The target is limonene-1,2-epoxide hydrolase from Pseudomonadota.

Target sequence: MSANVGRKQAGKEHRGNETAQAVALVREFFEATVATPEGFWNSFHAYFNDGTIWENVGLAQTIGPEEATNFARAFPVQFHHMRIEDLVLSGEGNRIHAERVDHFCRQDGTIILTVRALGVIEIEGGKIARWRDYFDTAGFLAAIGQQAG

Starting minibinder: SSYSDEEFEALLIFLVQTAIRYVEELGLEDAEEALARLRRYFPRQFGDEDSEDSRELIRLVREEVRRYLAQ

Modelled complex:
């Protein structure tokens, strides 16, 4: 009885530590993306593994930090920096949900584009292994298209 | 067609702008290199190669990138 209780408590404590570490890593990642104008794409090399899948669900995907960096640099919204609002992190173990509002901003702080997103982020070995963002892709594409119209 | 005219136009503009950004950021000299990256990164839009919409998107993106490179 005592050994089984101790093993259950150790397993619960390990999982709680894993969750806290994963939440901290995801928070650190999002803070890095807004810390400097270059932070959005420079953070991929620090936080991704070579096999990390970043998916903008229904629109795009990349594998690894080099592809993610190239995709972010080629992003057709010309912005100076990002701002993140209302970040709420939750989850269990290595699987973290990140609800937030991302603003793409000009140098003077004017908002060019706003994306409300729910991210699912999986952590492995102290790095992001997978990042799926769910958002209104039809609205996003429509906003891009208004410049042509 | 699986896209309305408005959806097709918005997607086309996005893909052309993205392809031109790849050309600029990566120094690409060939429209096919830009298209290869678009195909890799946007599998939904290029997943059904028999789709008339997908073929038209590819054709138009290629044409615009080639026009850009010829400047």
């Amino acid at each position: 009885m005592s050994a089984n209780v101790g093993r259950k408590q150790a397993g619960k404590e390990h999982r709680g530590n894993e969750t806290a570490q994963a939440v901290a890593l995801v928070r650190e990642f999002f803070e890095a993306t807004v810390a400097t104008p270059e932070g959005f794409w420079n953070s991929f090399h620090a936080y991704f593994n070579d096999g990390t899948i970043w998916e903008n669900v229904g629109l795009a995907q990349t594998i690894g930090p080099e592809e993610a960096t190239n995709f972010a640099r080629a992003f057709p919204v010309q912005f100076h920096h990002m701002r993140i609002e209302d970040l709420v992190l939750s989850g269990e173990g290595n699987r973290i949900h990140a609800e937030r509002v991302d603003h793409f901003c000009r140098q003077d702080g004017t908002i060019i584009l706003t994306v409300r997103a729910l991210g699912v982020i999986e952590i492995e070995g102290g790095k992001i292994a997978r990042w799926r963002d769910y958002f209104d892709t039809a609205g996003f594409l429509a906003a891009i298209g208004q410049q042509a119209g | 067609s699986s896209y309305s005219d408005e959806e097709f136009e918005a997607l086309l503009i996005f893909l052309v702008q993205t392809a031109i950004r790849y050309v600029e950021e990566l120094g690409l000299e060939d429209a096919e290199e830009a298209l290869a990256r678009l195909r890799r990164y946007f599998p939904r839009q290029f997943g059904d190669e028999d789709s008339e919409d997908s073929r038209e998107l590819i054709r138009l993106v290629r044409e615009e990138v080639r026009r850009y490179l010829a400047q």

Every structure and binding outcome here is a prediction, with no measurements behind it.

The first round changes the binder's phenylalanine 14 to glutamine and arginine 40 to tyrosine. Predicted engagement of the target wanes. Neither this variant nor the starting design can be placed reliably on the target, so contacts offer no explanation.

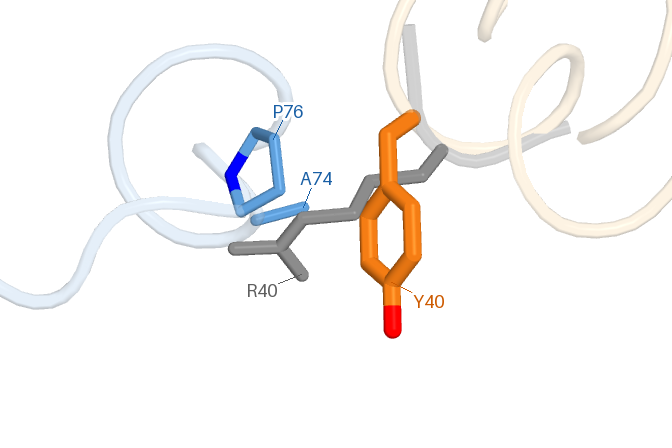
Arginine 40 to tyrosine near target Ala74 and Pro76, with the old binder overlaid on the new pose (old side chain gray, new orange, target residues blue). The close-ups each come from a single predicted structure, whose polar contacts are dashed; the description keeps to bonds found in a majority of the models.

Changing phenylalanine 14 to tryptophan leaves predicted potency about the same. The binding mode is still uncertain, and the starting design stays.

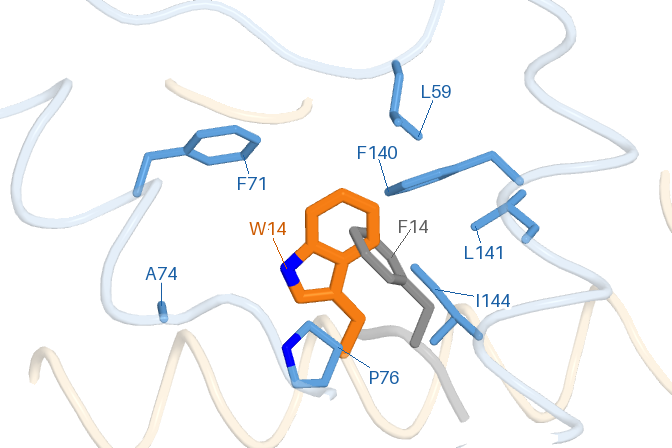
Phenylalanine 14 to tryptophan, with target Phe71, Pro76 and Phe140.

Next come glutamate 9 to arginine and leucine 26 to histidine. This variant is predicted to bind more strongly, and both changes are kept. A credible pose emerges, with binder Arg9 grazing target Gly145 and Gly149, and binder His26 grazing target Glu66. Either of these first-helix changes could be responsible.

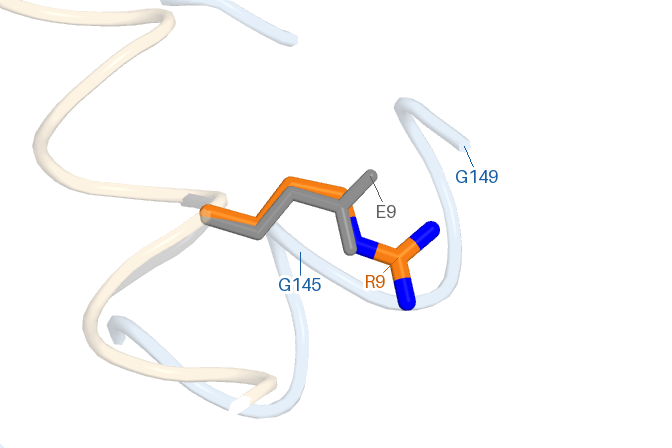
Glutamate 9 to arginine near target Gly145 and Gly149, with the old binder overlaid on the new pose.

With glutamate 25 to asparagine and phenylalanine 42 to glutamine, modelled engagement falls sharply. Binder Glu25 only brushes target Asn70, whereas Phe42, in a binder loop, rests against target Leu59, Ala60 and Phe71. The variant has no dependable pose, plausibly because a polar amide suits that hydrophobic patch poorly.

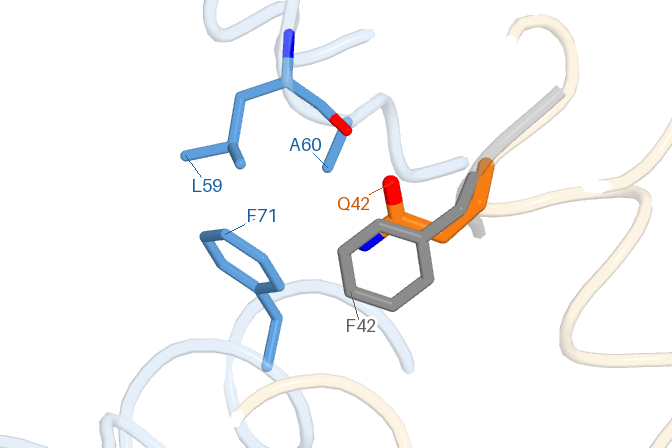
Phenylalanine 42 to glutamine, with target Leu59, Ala60 and Phe71.

Changing leucine 11 to isoleucine renders the binder less potent in the prediction, and its placement becomes uncertain. Binder Leu11 lies against target Leu141. Isoleucine is also hydrophobic but branches nearer the backbone, which suggests that shape matters here.

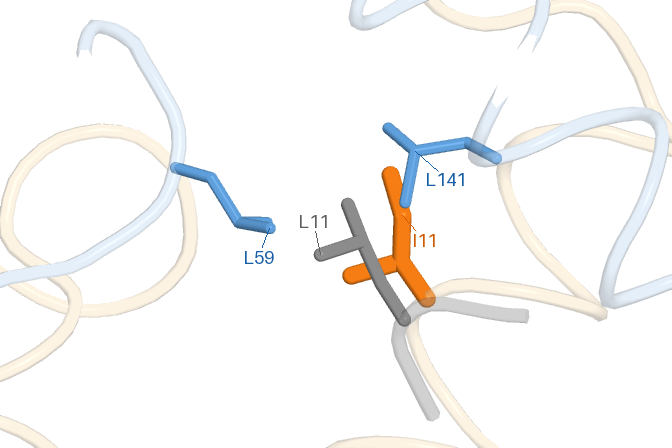
Leucine 11 to isoleucine, with target Leu59 and Leu141.

The next round pairs phenylalanine 42 to threonine with arginine 44 to lysine. The variant is expected to bind far less strongly than the best design so far, and has no clear pose. Threonine may be too small to cover the target's hydrophobic patch, while lysine keeps the charge of binder Arg44 but perhaps not its fit against target Gly58.

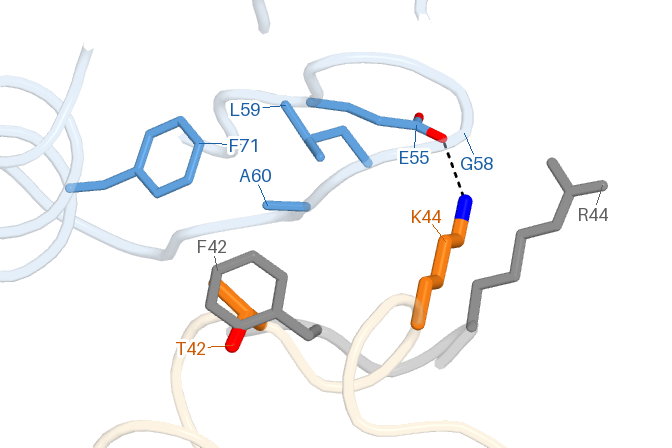
Phenylalanine 42 to threonine and arginine 44 to lysine, with target Gly58, Leu59, Ala60 and Phe71.

With arginine 44 to asparagine alone, computed engagement weakens. The pose that sets this loop residue against target Gly58 is no longer reliable, so arginine's reach or charge may help to hold it.

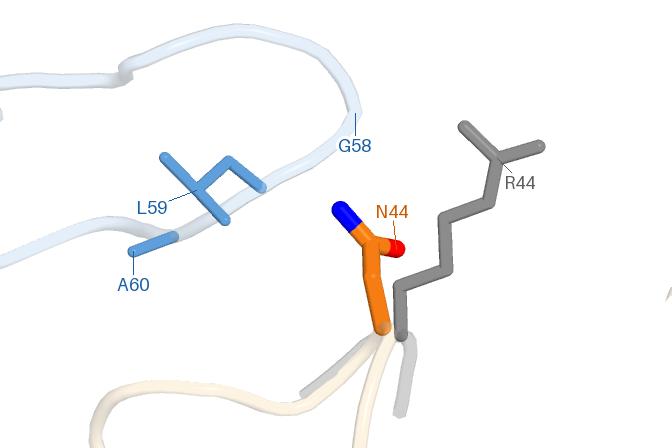
Arginine 44 to asparagine, with target Gly58, Leu59 and Ala60.

Changing phenylalanine 14 to valine lowers predicted potency. Binder Phe14 nestles among target Phe71, Ala74, Phe75 and Pro76, whereas the variant cannot be placed with confidence. Valine probably reaches too little of this pocket, and is also a poorer helix former.

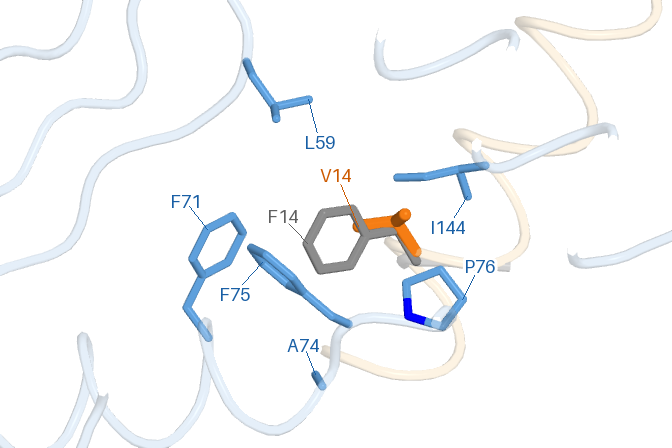
Phenylalanine 14 to valine, with target Phe71, Ala74, Phe75 and Pro76.

A variant with glutamate 7 to isoleucine and phenylalanine 42 to histidine is predicted to bind less strongly than the best design so far. Binder Glu7 leans on target Ala138 and Leu141, so two contact sites change at once, and the pose becomes doubtful. Histidine may be too polar a ring for position 42, but the effects cannot be separated.

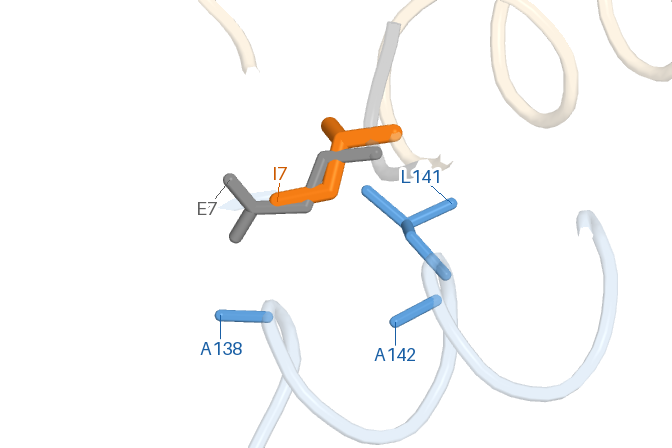
Glutamate 7 to isoleucine, with target Ala138, Leu141 and Ala142.

With phenylalanine 14 to glutamate and glutamate 25 to glutamine, predicted engagement persists about unchanged, and neither is kept. Binder Glu14 retains the ring's pocket contacts and adds a hydrogen bond to the target's Phe75 backbone. Binder Gln25 meets target Glu66, and both it and binder Arg21 hydrogen-bond to target Asn70, although Arg21 leaves target Ala74. These new bonds may offset the loss of the ring.

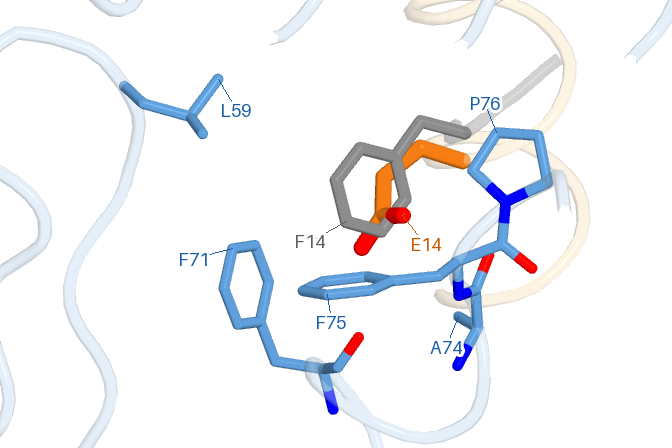
Phenylalanine 14 to glutamate, with target Phe71, Ala74, Phe75 and Pro76.

Changing glutamine 17 to glutamate and tyrosine 41 to phenylalanine makes the modelled binder neither more nor less potent, and both are set aside. Binder Glu17 touches target Ala74 but, lacking glutamine's amide donor, loses the hydrogen bond to its backbone. On the binder's second helix, Phe41 preserves the backbone-to-backbone hydrogen bond with target Gln61 and the contact with target Glu67, so the hydroxyl appears dispensable.

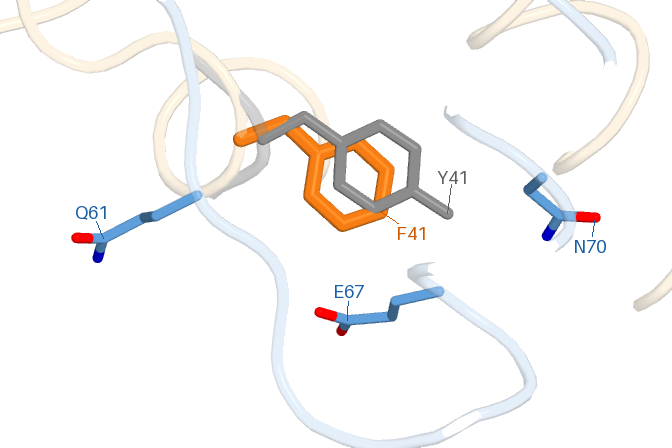
Tyrosine 41 to phenylalanine, with target Gln61, Glu67 and Asn70.

The glutamine 17 to asparagine variant is expected to bind more strongly, and becomes the best design so far. The shorter amide keeps the hydrogen bond to the target's Ala74 backbone and also packs against that residue, suggesting a snugger fit. Binder Glu6 and Glu7 gain contacts with target Gly145 and Ala142, respectively, but these also appear in the previous two rounds without a net benefit.

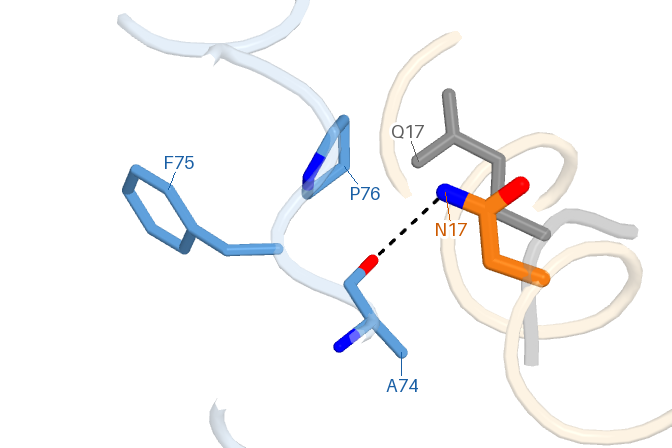
Glutamine 17 to asparagine, with target Ala74, Phe75 and Pro76.

With leucine 11 to histidine, computed engagement drops steeply, and no trustworthy pose remains. Binder Leu11 now only skims target Leu59 and Leu141, so its contacts hardly explain so large a loss. A polar ring may be unwelcome between these hydrophobic neighbors.

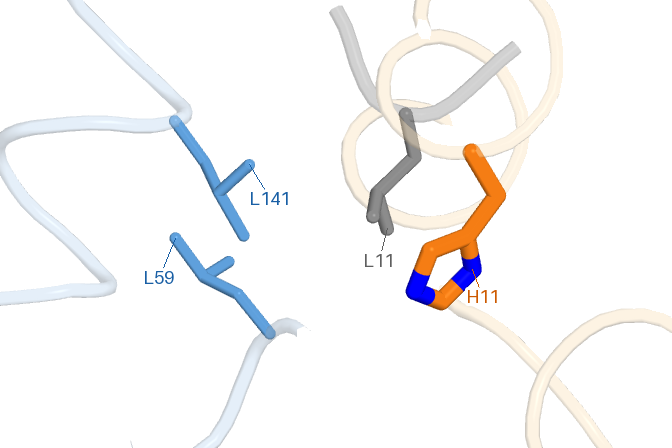
Leucine 11 to histidine, with target Leu59 and Leu141.

Changing phenylalanine 14 to tryptophan, this time in the best design so far, renders the binder far more potent in the prediction, and is carried forward. The larger ring keeps target Phe71, Ala74, Phe75 and Pro76 and also reaches target Leu59, Phe140, Leu141 and Ile144. It adds a hydrogen bond to the Phe71 backbone, presumably through its ring NH. The same change makes little difference to the starting design, which suggests that it pays only once the binder is well seated.

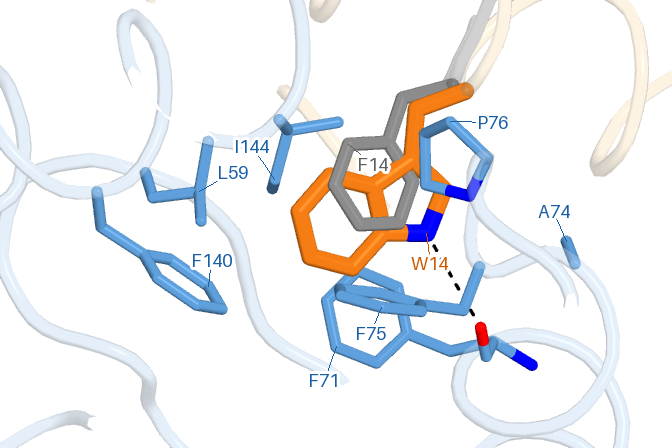
Phenylalanine 14 to tryptophan, with target Leu59, Phe71, Phe75, Phe140 and Ile144.

Next are glutamate 7 to lysine and phenylalanine 42 to methionine. This variant is predicted to bind much less strongly. Binder Lys7 keeps target Leu141 but loses Ala138 and Ala142, while binder Met42 keeps target Ala60 and Phe71 but loses Leu59. The salt bridge from binder Arg37 to target Glu67 also disappears, hinting at a wider loosening that either change could cause.

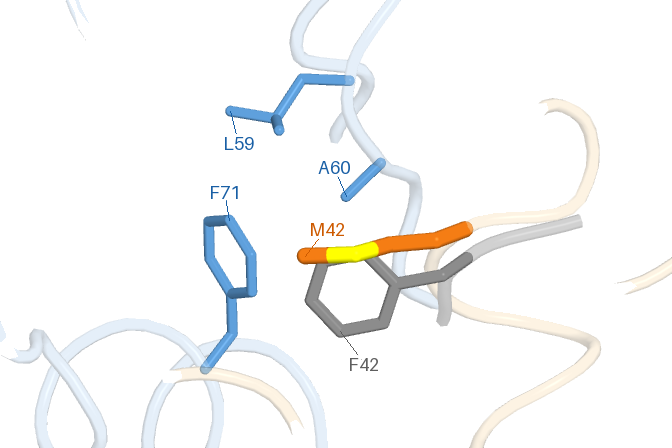
Phenylalanine 42 to methionine, with target Leu59, Ala60 and Phe71.

With arginine 9 to histidine, modelled engagement holds roughly steady, and arginine stays. Binder Arg9 hydrogen-bonds to the target's Gly145 backbone and lies against Gly149, while histidine makes only glancing contacts there. That bond seems to contribute little.

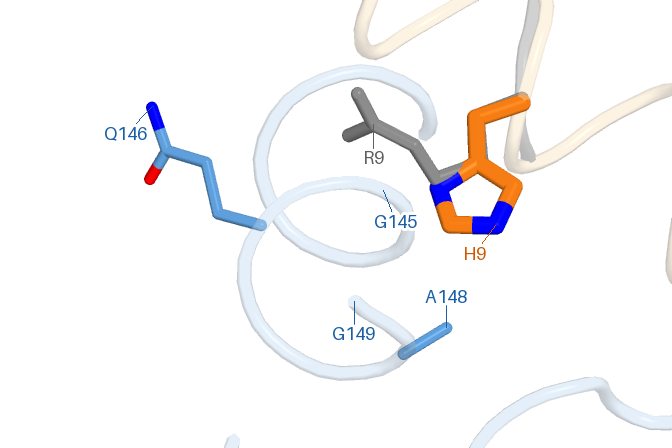
Arginine 9 to histidine, with target Gly145, Ala148 and Gly149.

Changing leucine 11 to glutamate and arginine 37 to phenylalanine greatly reduces predicted potency. Binder Glu11 still meets target Leu141, putting a charge against a hydrophobic side chain. Binder Phe37 forfeits the salt bridge to target Glu67 and finds no lasting contact in return. Either could be costly.

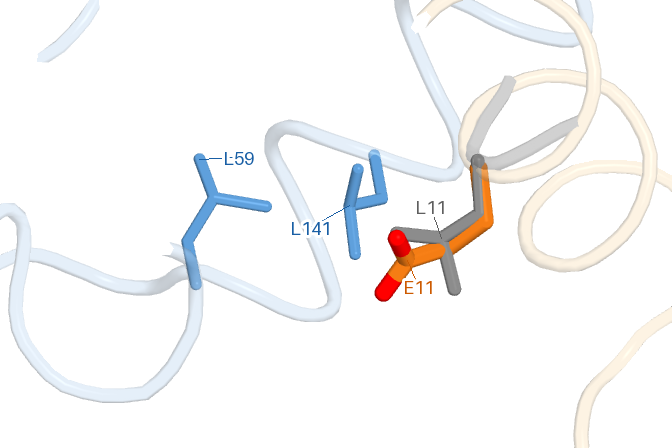
Leucine 11 to glutamate, with target Leu59 and Leu141.

A variant with tyrosine 41 to methionine and glutamine 45 to alanine is expected to bind more strongly than the best design so far, and both changes are kept. Binder Met41 retains the backbone bond to target Gln61 and packing against Glu67, but gives up tyrosine's contacts with target Thr62, Asn70 and Phe71. Binder Ala45 loses a faint contact with target Leu59. Meanwhile, target Glu66 trades packing with binder Glu25 for a hydrogen bond with binder His26. That exchange may help, though the contacts do not fully explain the gain.

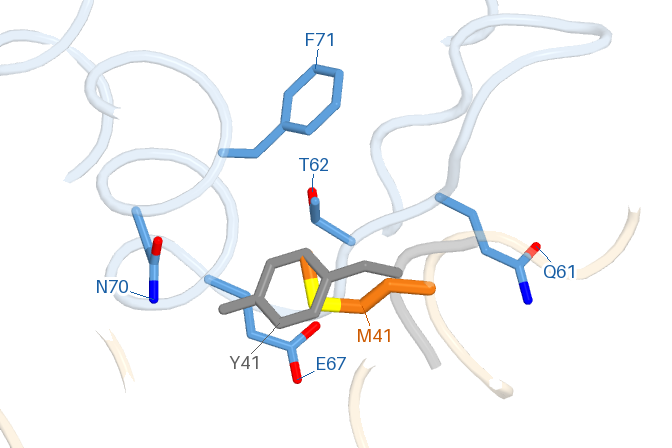
Tyrosine 41 to methionine, with target Gln61, Thr62, Glu67, Asn70 and Phe71.

This variant is the best overall, with a confidently modelled interface and far stronger predicted binding than the start: SSYSDEEFRALLIWLVNTAIRYVEEHGLEDAEEALARLRRMFPRAFGDEDSEDSRELIRLVREEVRRYLAQ

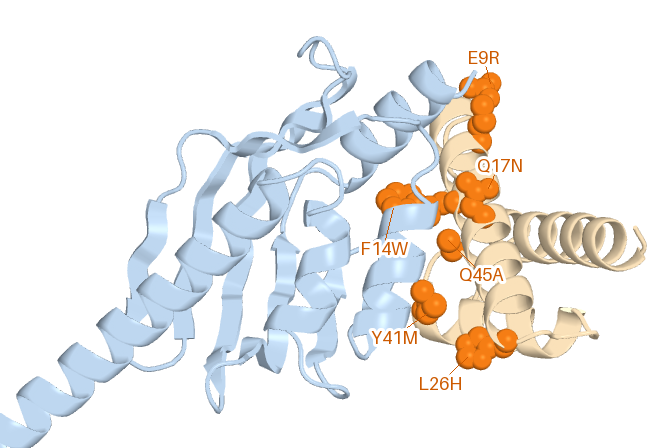
The whole final complex, with the target pale blue, the binder pale orange and side chains that differ from the start as orange spheres.

Against this target, the predictions favor a well-seated first helix carrying tryptophan at position 14, which spans the target's hydrophobic pocket from Phe71 to Ile144 and hydrogen-bonds to its backbone. Beside it, they favor leucine at 11 against target Leu141 and a short amide, asparagine, at 17 against target Ala74. In the binder's loop, they prefer phenylalanine at 42, on target Leu59, Ala60 and Phe71, and arginine over asparagine at 44.

Other features of the favored design are not tested singly. Binder Glu7 rests on the target helix around Ala138, binder Arg37 and Arg40 form salt bridges with target Glu67, and binder His26 bonds to target Glu66. Binder position 41 holds target Gln61 through its backbone, whether it carries tyrosine, phenylalanine or methionine.

The predictions disfavor isoleucine or histidine at binder position 11 and valine at 14. On the weaker evidence of paired changes, they also argue against putting a negative charge at 11, replacing Phe42 or giving up the Arg37 salt bridge.